Antibody variants against a DUF1877 family protein

The target was a DUF1877 family protein from Streptosporangiales, or possibly one domain of it: MGVLVDYFLIDSDQAAERILASGPAGARLPYLDCKGWLDDPDDLAAELSGRDPSEFGRCLPVADDEESSGVDRVPDEVVAALAAVDDSRLREYADDELLADYERERVTGLRDLAREAVSLGQGMYRWTCV

The starting antibody Fv, numbered sequentially along each chain, was: VH: QVQLVESGPEMRKPGESLKISCKTSGYDFTKHNLAWVRQLPGKGLQWMGIIYPGFSDTRYHPSVQGHVTMSTDSSLTTAYLQWSSLKASDTGIYYCARVIREIPGSYALDSWGQGTLVTVSS VL: DIQLTQSPDSLAVSLGERATINCKSSQSIDYNLASSGSLAWYQHKSGQPPKLLFFWTDIRASGVSDRFSGSGSGTDFTLTIDNLQAEDVALYYCQHGSFSTTNFGQGTKLEIK

Modelled complex:
């Protein structure tokens, strides 16, 4: 019984309500499957960038059905910091943290999704469902 | 009027270096990623890698990792593909192509250069 | 990594008829960007660069005739060309792309019967 966690891109908070019921997969949006990965990415952004954690905010709720699912927005400063991380730094981090292959793939995927968000001028969001 | 114009055909011997170019126009160079795709004799299309001009970064397909270098010059809106030491097996046609922006992570290529023929023989 | 297998390797179809080209993936394509990614189709005419036909399975690229359609889900994908014209003679490729890898199918040659 794991918590569903999907990261995805949409243009604004207003579109998040449509995502609540079935997640980005049900809305036929591209997404990154991070099932069971509940940590906010602010600490990850700080660690990967080498910047002070106080520069990074936590995810902000933008939609909630008050039962099982919610959509959070990842702060723009977290997205920008993730997008700036190159493959050399990701490898170093994964080696130092002894990440399993699936953990390496999720961290790299989150960086890649952040790059798409910056490139497209979209917000990065997280859907959770219990 | 998106255009990707590649440098002309090249003849080289094994062990020689080569740098080919892809000059882009008609769009914001930093807003689209750019890929290199090759077609070797008798083969289909093969992805070589992608350049992220907005992040000054590249990602190589494992089959060419360590053998080629991809780079850009944003002031010239130009992408480059280079070898420090060519092999006969590098003979083929090399395309640059622009990655579509309409859906993130699709990696579809919506505009292509005309291709550069590279011939490597003794 | 996802392998794409096209069928047939070549086909000949009479003018005005329907051509059908299949692409089968080694794993389900479900648009999870970390793993399976998405699927696109290209036309590659002799002497020209490839041209994007469809991305995200069935989204038509700009300038592509409505005689072409893309469809499929899971592991089975199809490019259909209705009312075949002489200008449609080409090689056709499917492509998948994800954050981890990108590959093309081996190609299908379409000729006029």
């Amino acid at each position: 019984m794991g918590v569903l966690v999907d990261y995805f891109l949409i243009d604004s908070d207003q579109a998040a309500e449509r995502i609540l019921a079935s997640g980005p997969a049900g809305a036929r949006l591209p997404y990154l499957d991070c099932k069971g990965w509940l940590d906010d990415p602010d600490d990850l952004a700080a660690e990967l960038s080498g910047r002070d954690p106080s520069e990074f905010g936590r995810c902000l709720p933008v939609a909630d059905d008050e039962e099982s699912s919610g959509v959070d927005r990842v702060p723009d400063e977290v997205v920008a910091a993730l997008a700036a991380v190159d493959d050399s730094r990701l490898r170093e981090y994964a080696d130092d943290e002894l990440l399993a292959d699936y953990e390496r793939e999720r961290v790299t995927g989150l960086r890649d999704l952040a790059r798409e968000a910056v490139s497209l001028g979209q917000g990065m969001y997280r859907w959770t469902c219990v | 009027q998106v255009q990707l114009v590649e440098s002309g055909p090249e003849m080289r011997k094994p062990g020689e270096s080569l740098k080919i170019s892809c000059k882009t126009s008609g769009y914001d160079f930093t807003k689209h990623n750019l890929a290199w795709v090759r077609q070797l004799p008798g083969k289909g299309l093969q992805w070589m890698g992608i350049i992220y001009p907005g992040f000054s970064d590249t990602r190589y397909h494992p089959s060419v990792q360590g053998h080629v270098t991809m780079s850009t010059d944003s002031s010239l809106t130009t992408a480059y593909l280079q070898w420090s030491s060519l092999k006969a097996s590098d003979t083929g046609i090399y395309y640059c192509a622009r990655v579509i922006r309409e859906i993130p992570g699709s990696y579809a290529l919506d505009s292509w250069g005309q291709g550069t023929l590279v011939t490597v023989s003794s | 990594d996802i392998q794409l297998t096209q069928s047939p390797d070549s086909l000949a179809v009479s003018l005005g008829e329907r051509a059908t080209i299949n692409c089968k993936s080694s794993q389900s394509i479900d648009y999870n960007l970390a793993s399976s990614g998405s699927l696109a189709w290209y036309q590659h005419k002799s002497g020209q660069p490839p041209k994007l036909l469809f991305f995200w399975t069935d989204i038509r690229a700009s300038g592509v005739s409505d005689r072409f359609s893309g469809s499929g889900s899971g592991t089975d994908f199809t490019l259909t060309i209705d009312n075949l014209q002489a200008e449609d003679v080409a090689l056709y490729y499917c492509q998948h792309g994800s954050f981890s890898t990108t590959n093309f199918g081996q190609g299908t040659k379409l000729e006029i019967k």

Every structure and binding outcome here was predicted, and nothing was measured.

1. We began with heavy-chain I103L + light-chain N32F. I103 rested against target P30, while N32 lay on target Y31 and hydrogen-bonded to the backbone of target D33. The modelled interface deteriorated sharply, and the starting design remained the parent. No reliable pose emerged, so neither substitution could be singled out.

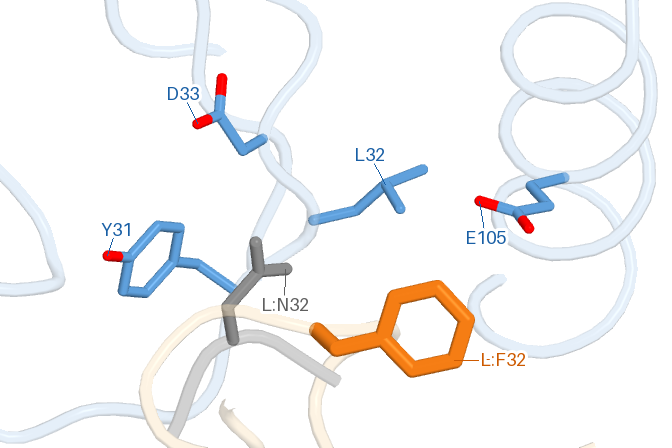
Light-chain N32F near target Y31, L32 and D33, with the old side chain gray, the new one orange and target residues blue. These views use one predicted model apiece and draw its polar contacts as dashes; the discussion ignores those that don't recur across predictions.

2. Light-chain N32F + A34V changed that same asparagine and a CDR-L1 alanine that only grazed target L32. Predicted affinity was lower. F32 reached target R28 and V34 covered target P30 to L32, but heavy-chain K31 lost its hydrogen bond to target S119. The bulkier loop may have shifted the whole antibody.

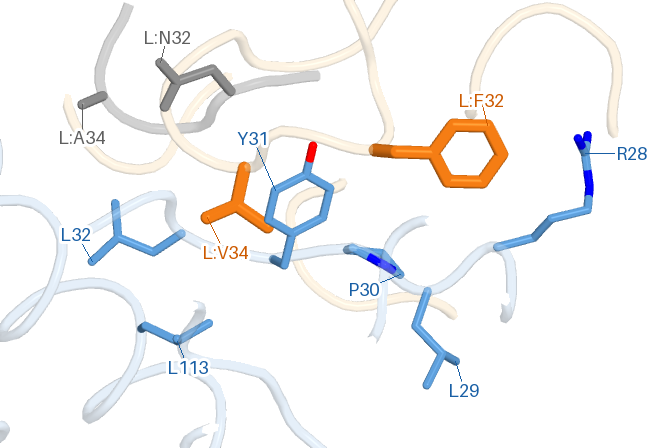
Overlay of light-chain N32F + A34V near target R28 to L32.

3. In light-chain Y31E + L33R, the tyrosine had brushed target R28, P30 and Y31, while the leucine lay against target P30 and Y31. By the model, this variant was far less likely to bind. It had no dependable pose; charges may have been awkward beside those rings.

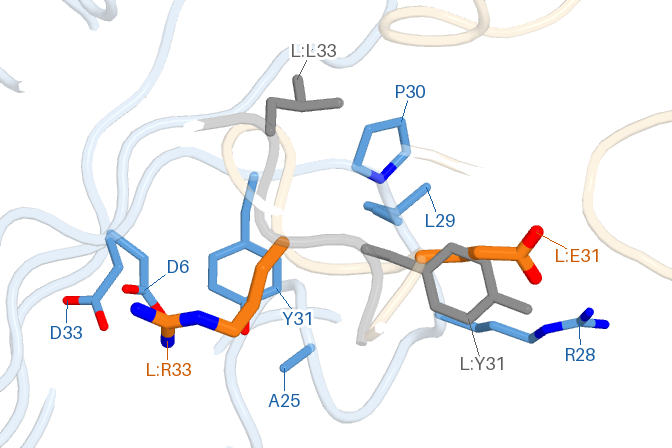
Overlay of light-chain Y31E + L33R near target R28, P30, Y31 and D33.

4. Next came heavy-chain Y52K + P104W. Y52 skimmed target R115, and P104, in CDR-H3, nestled among target L9, P30, E116 and L120. Predicted affinity was much lower, with no settled pose. Lysine might have repelled R115, or tryptophan might have overfilled the proline's niche.

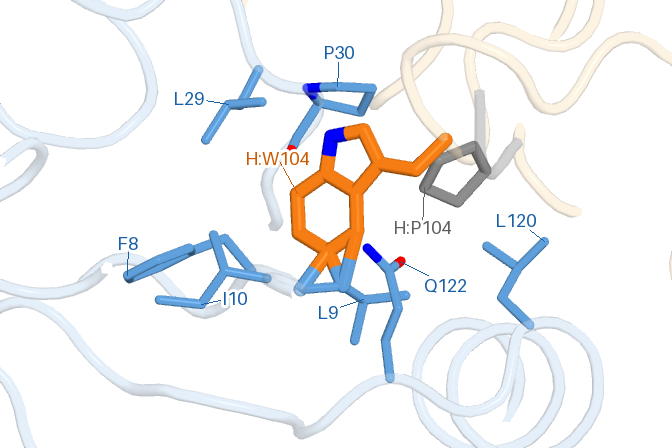
Heavy-chain P104W near target L9, P30 and L120.

5. Heavy-chain G105S + light-chain L33F replaced a glycine at the edge of target E116 and the leucine on target P30 and Y31. The modelled interface deteriorated severely, and the antibody could not be placed reliably. Both side chains grew, so crowding was one possible cause.

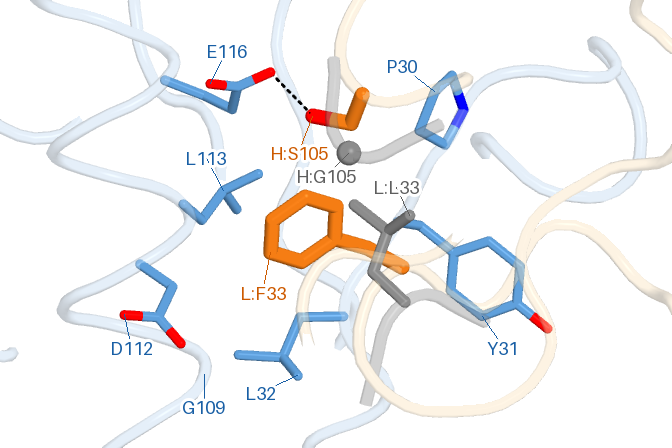
Heavy-chain G105S + light-chain L33F near target P30, Y31 and E116.

6. For heavy-chain N33D + E102Y, the asparagine had marginal contact with target E116, and the glutamate had no consistent partner. This was expected to be a far weaker binder. Without a trustworthy pose, repulsion between the aspartate and E116 remained only a guess.

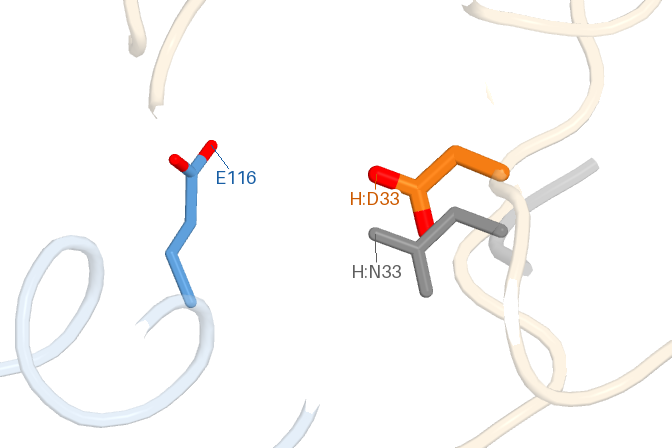
Heavy-chain N33D near target E116.

7. Heavy-chain F55W + light-chain Y31M altered a CDR-H2 ring seated on target A83, R115 and V118, and the tyrosine skirting target R28, P30 and Y31. Binding became much less likely, by the model, and the original parent still stood. No clear pose formed; perhaps tryptophan was too broad for that helical surface.

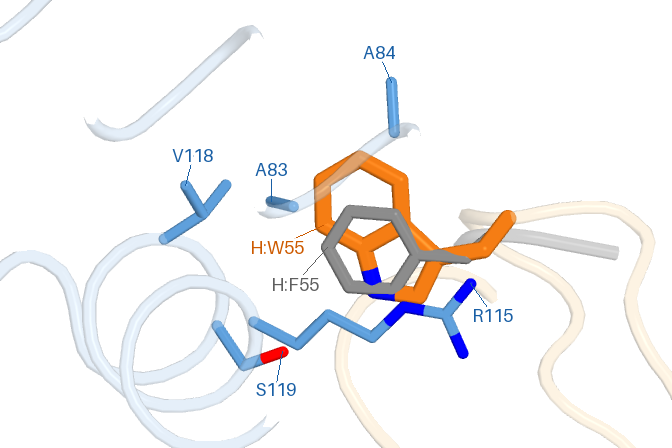
Heavy-chain F55W near target A83, R115 and V118.

8. We then had heavy-chain R101L + light-chain L33N. R101 hydrogen-bonded to the backbone of target S119 and touched target L120; L33 sat on target P30 and Y31. The modelled interface improved, making this the new parent. L101 lay against S119 and L120, and N33 kept contact with Y31, although light-chain D58 lost its salt bridge to target R28. Leucine plausibly suited the greasy L120 better than a charge did, but the paired substitutions had to share the credit.

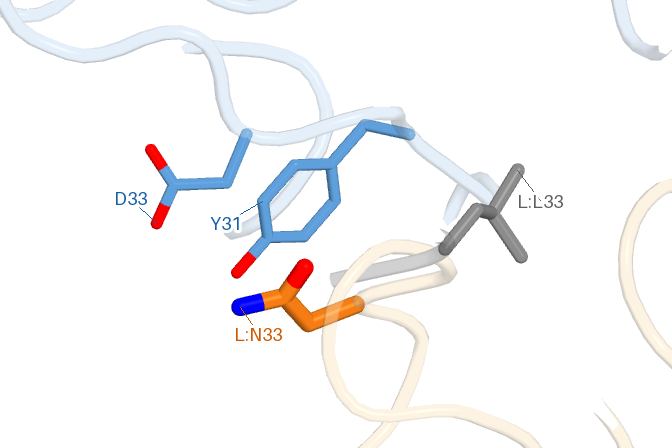
Overlay of light-chain L33N near target Y31 and D33.

9. In this parent, heavy-chain Y52 leaned on target R115, and light-chain N32 touched target R28, L29 and Y31, with hydrogen bonds to the R28 and Y31 backbones. With heavy-chain Y52W + light-chain N32F, predicted affinity was higher, and both were carried forward. W52 stayed on R115, while F32 spanned target R28 to Y31 and kept the backbone bond to Y31. Broader rings probably buried more surface. N32F had appeared in variants 1 and 2, so its value may have depended on the accompanying substitutions.

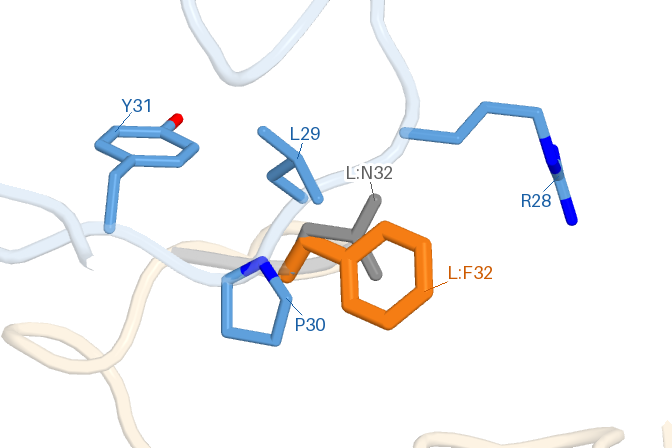
Light-chain N32F near target R28, L29, P30 and Y31.

10. Heavy-chain F55Y + light-chain Y31G revisited the ring on target A83, R115 and V118, and a tyrosine glancing off target R28 and Y31. The variant was expected to be a stronger binder and became the parent. Y55 retained A83 and R115, and G31 had no steady partner. Meanwhile heavy-chain W52 reached target D112, and light-chain N33 hydrogen-bonded to target D33. Glycine may have let CDR-L1 settle, though its effect was not isolated.

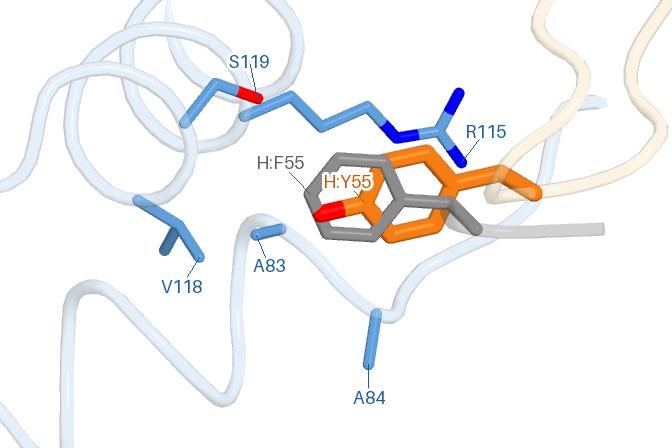
Heavy-chain F55Y near target A83, R115 and V118.

11. Light-chain N33S + F99Y changed that asparagine, which also touched target Y31, and a CDR-L3 ring against target L32, E105, G109 and D112. The modelled interface deteriorated. S33 kept only Y31, and Y99 lost E105. Serine was probably too short to reach target D33, and the added hydroxyl may have displaced the ring.

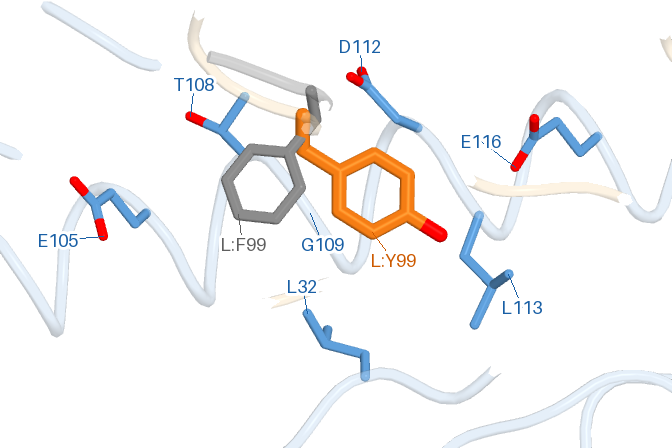
Light-chain F99Y near target L32, E105, G109 and D112.

12. Before heavy-chain Y107R + light-chain I59D, the tyrosine hydrogen-bonded to target D112, and the isoleucine scarcely met target R28. Predicted affinity came out lower. R107 only grazed D112, and D59 found no stable partner. The charges looked complementary, but neither formed a salt bridge, apparently leaving the lost hydrogen bond uncompensated.

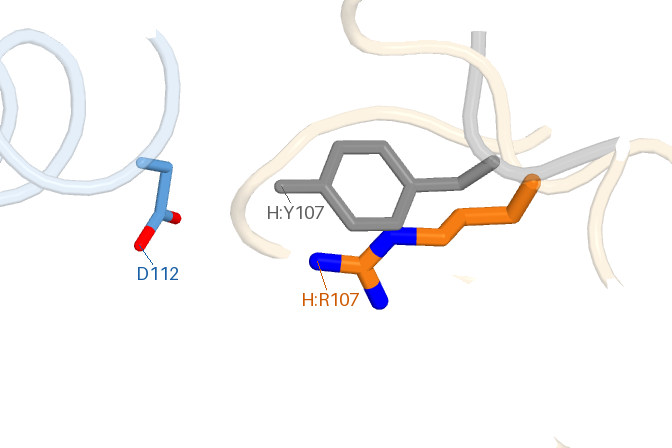
Heavy-chain Y107R near target D112.

13. Heavy-chain L101Y + light-chain S35I replaced the leucine on target E116, S119 and L120, and a serine hydrogen-bonded to the backbone of target D33. Predicted affinity was essentially unchanged, and the parent was retained. Y101 gave up S119, while I35 exchanged the hydrogen bond for contact with target L32, D33, E105 and R106. Gains and losses may have cancelled.

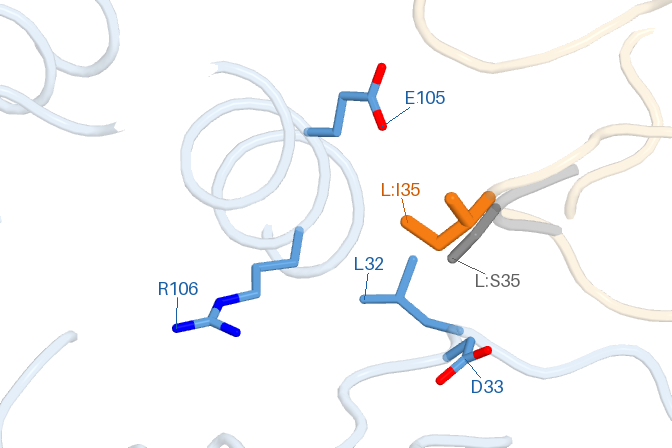
Light-chain S35I near target L32, D33, E105 and R106.

14. Light-chain I59Y + F99M took the isoleucine at the fringe of target R28 and the ring on target L32, E105, G109 and D112. A weaker binder was expected. Y59 hydrogen-bonded to the R28 backbone, but M99 held only G109, and light-chain S35 lost its bond to target D33. Flexible methionine probably covered this patch less well than phenylalanine.

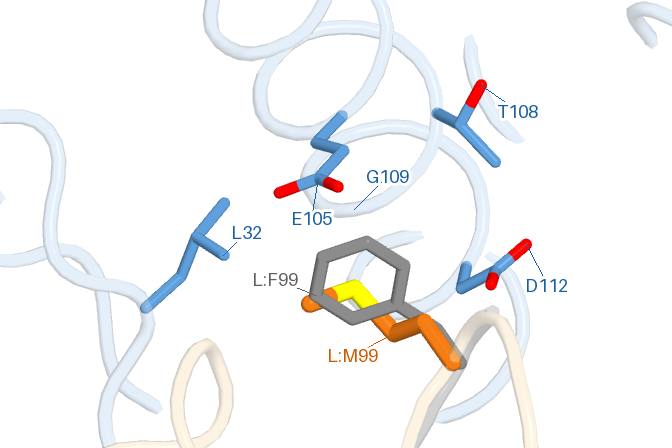
Light-chain F99M near target L32, E105, G109 and D112.

15. Heavy-chain Y55H + light-chain F32Y changed the rings on target A83 and R115 and on target R28 to Y31, respectively. By the model, binding was far less likely. No credible pose remained to explain why, although both replacements were more polar.

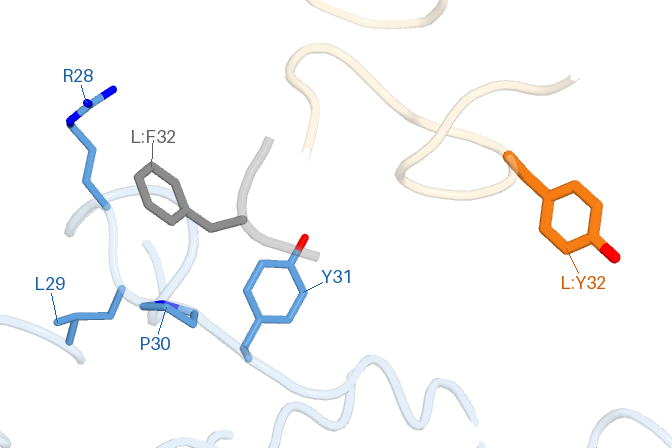
Overlay of light-chain F32Y near target R28, L29, P30 and Y31.

The best design was variant 10, with much higher predicted affinity than the start and a confidently modelled interface. It carried heavy-chain Y52W + F55Y + R101L and light-chain Y31G + N32F + L33N: VH: QVQLVESGPEMRKPGESLKISCKTSGYDFTKHNLAWVRQLPGKGLQWMGIIWPGYSDTRYHPSVQGHVTMSTDSSLTTAYLQWSSLKASDTGIYYCARVILEIPGSYALDSWGQGTLVTVSS VL: DIQLTQSPDSLAVSLGERATINCKSSQSIDGFNASSGSLAWYQHKSGQPPKLLFFWTDIRASGVSDRFSGSGSGTDFTLTIDNLQAEDVALYYCQHGSFSTTNFGQGTKLEIK

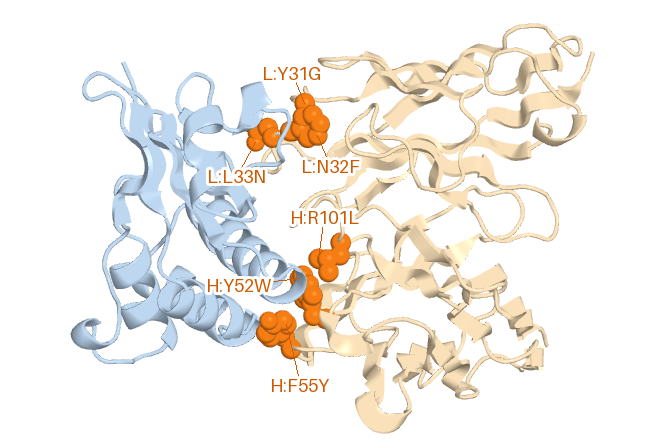
The final complex, with the target pale blue, the binder pale orange and substituted side chains as orange spheres.

So what did this target want? Along its R28 to D33 loop, the predictions favored light-chain phenylalanine at 32, asparagine at 33 and backbone hydrogen bonds to target Y31, with glycine at light-chain 31 and D58 pairing with target R28. Around target L120, they favored nonpolar contact from heavy-chain L101 and P104, with tyrosine apparently tolerated at 101.

On the target's helices, they favored aromatics: heavy-chain W52 and Y107 at D112, heavy-chain Y55 on A83 and R115, and light-chain F99 over G109. Heavy-chain D57 formed salt bridges with target R111 and R115, and heavy-chain R59 with target D87 and D112, though neither was varied.

The predictions disfavored variants that introduced charges, put tryptophan at heavy-chain 55 or 104, replaced light-chain F99, or combined more polar rings at heavy-chain 55 and light-chain 32. Because substitutions always came in pairs, these preferences applied most securely to the combinations tried.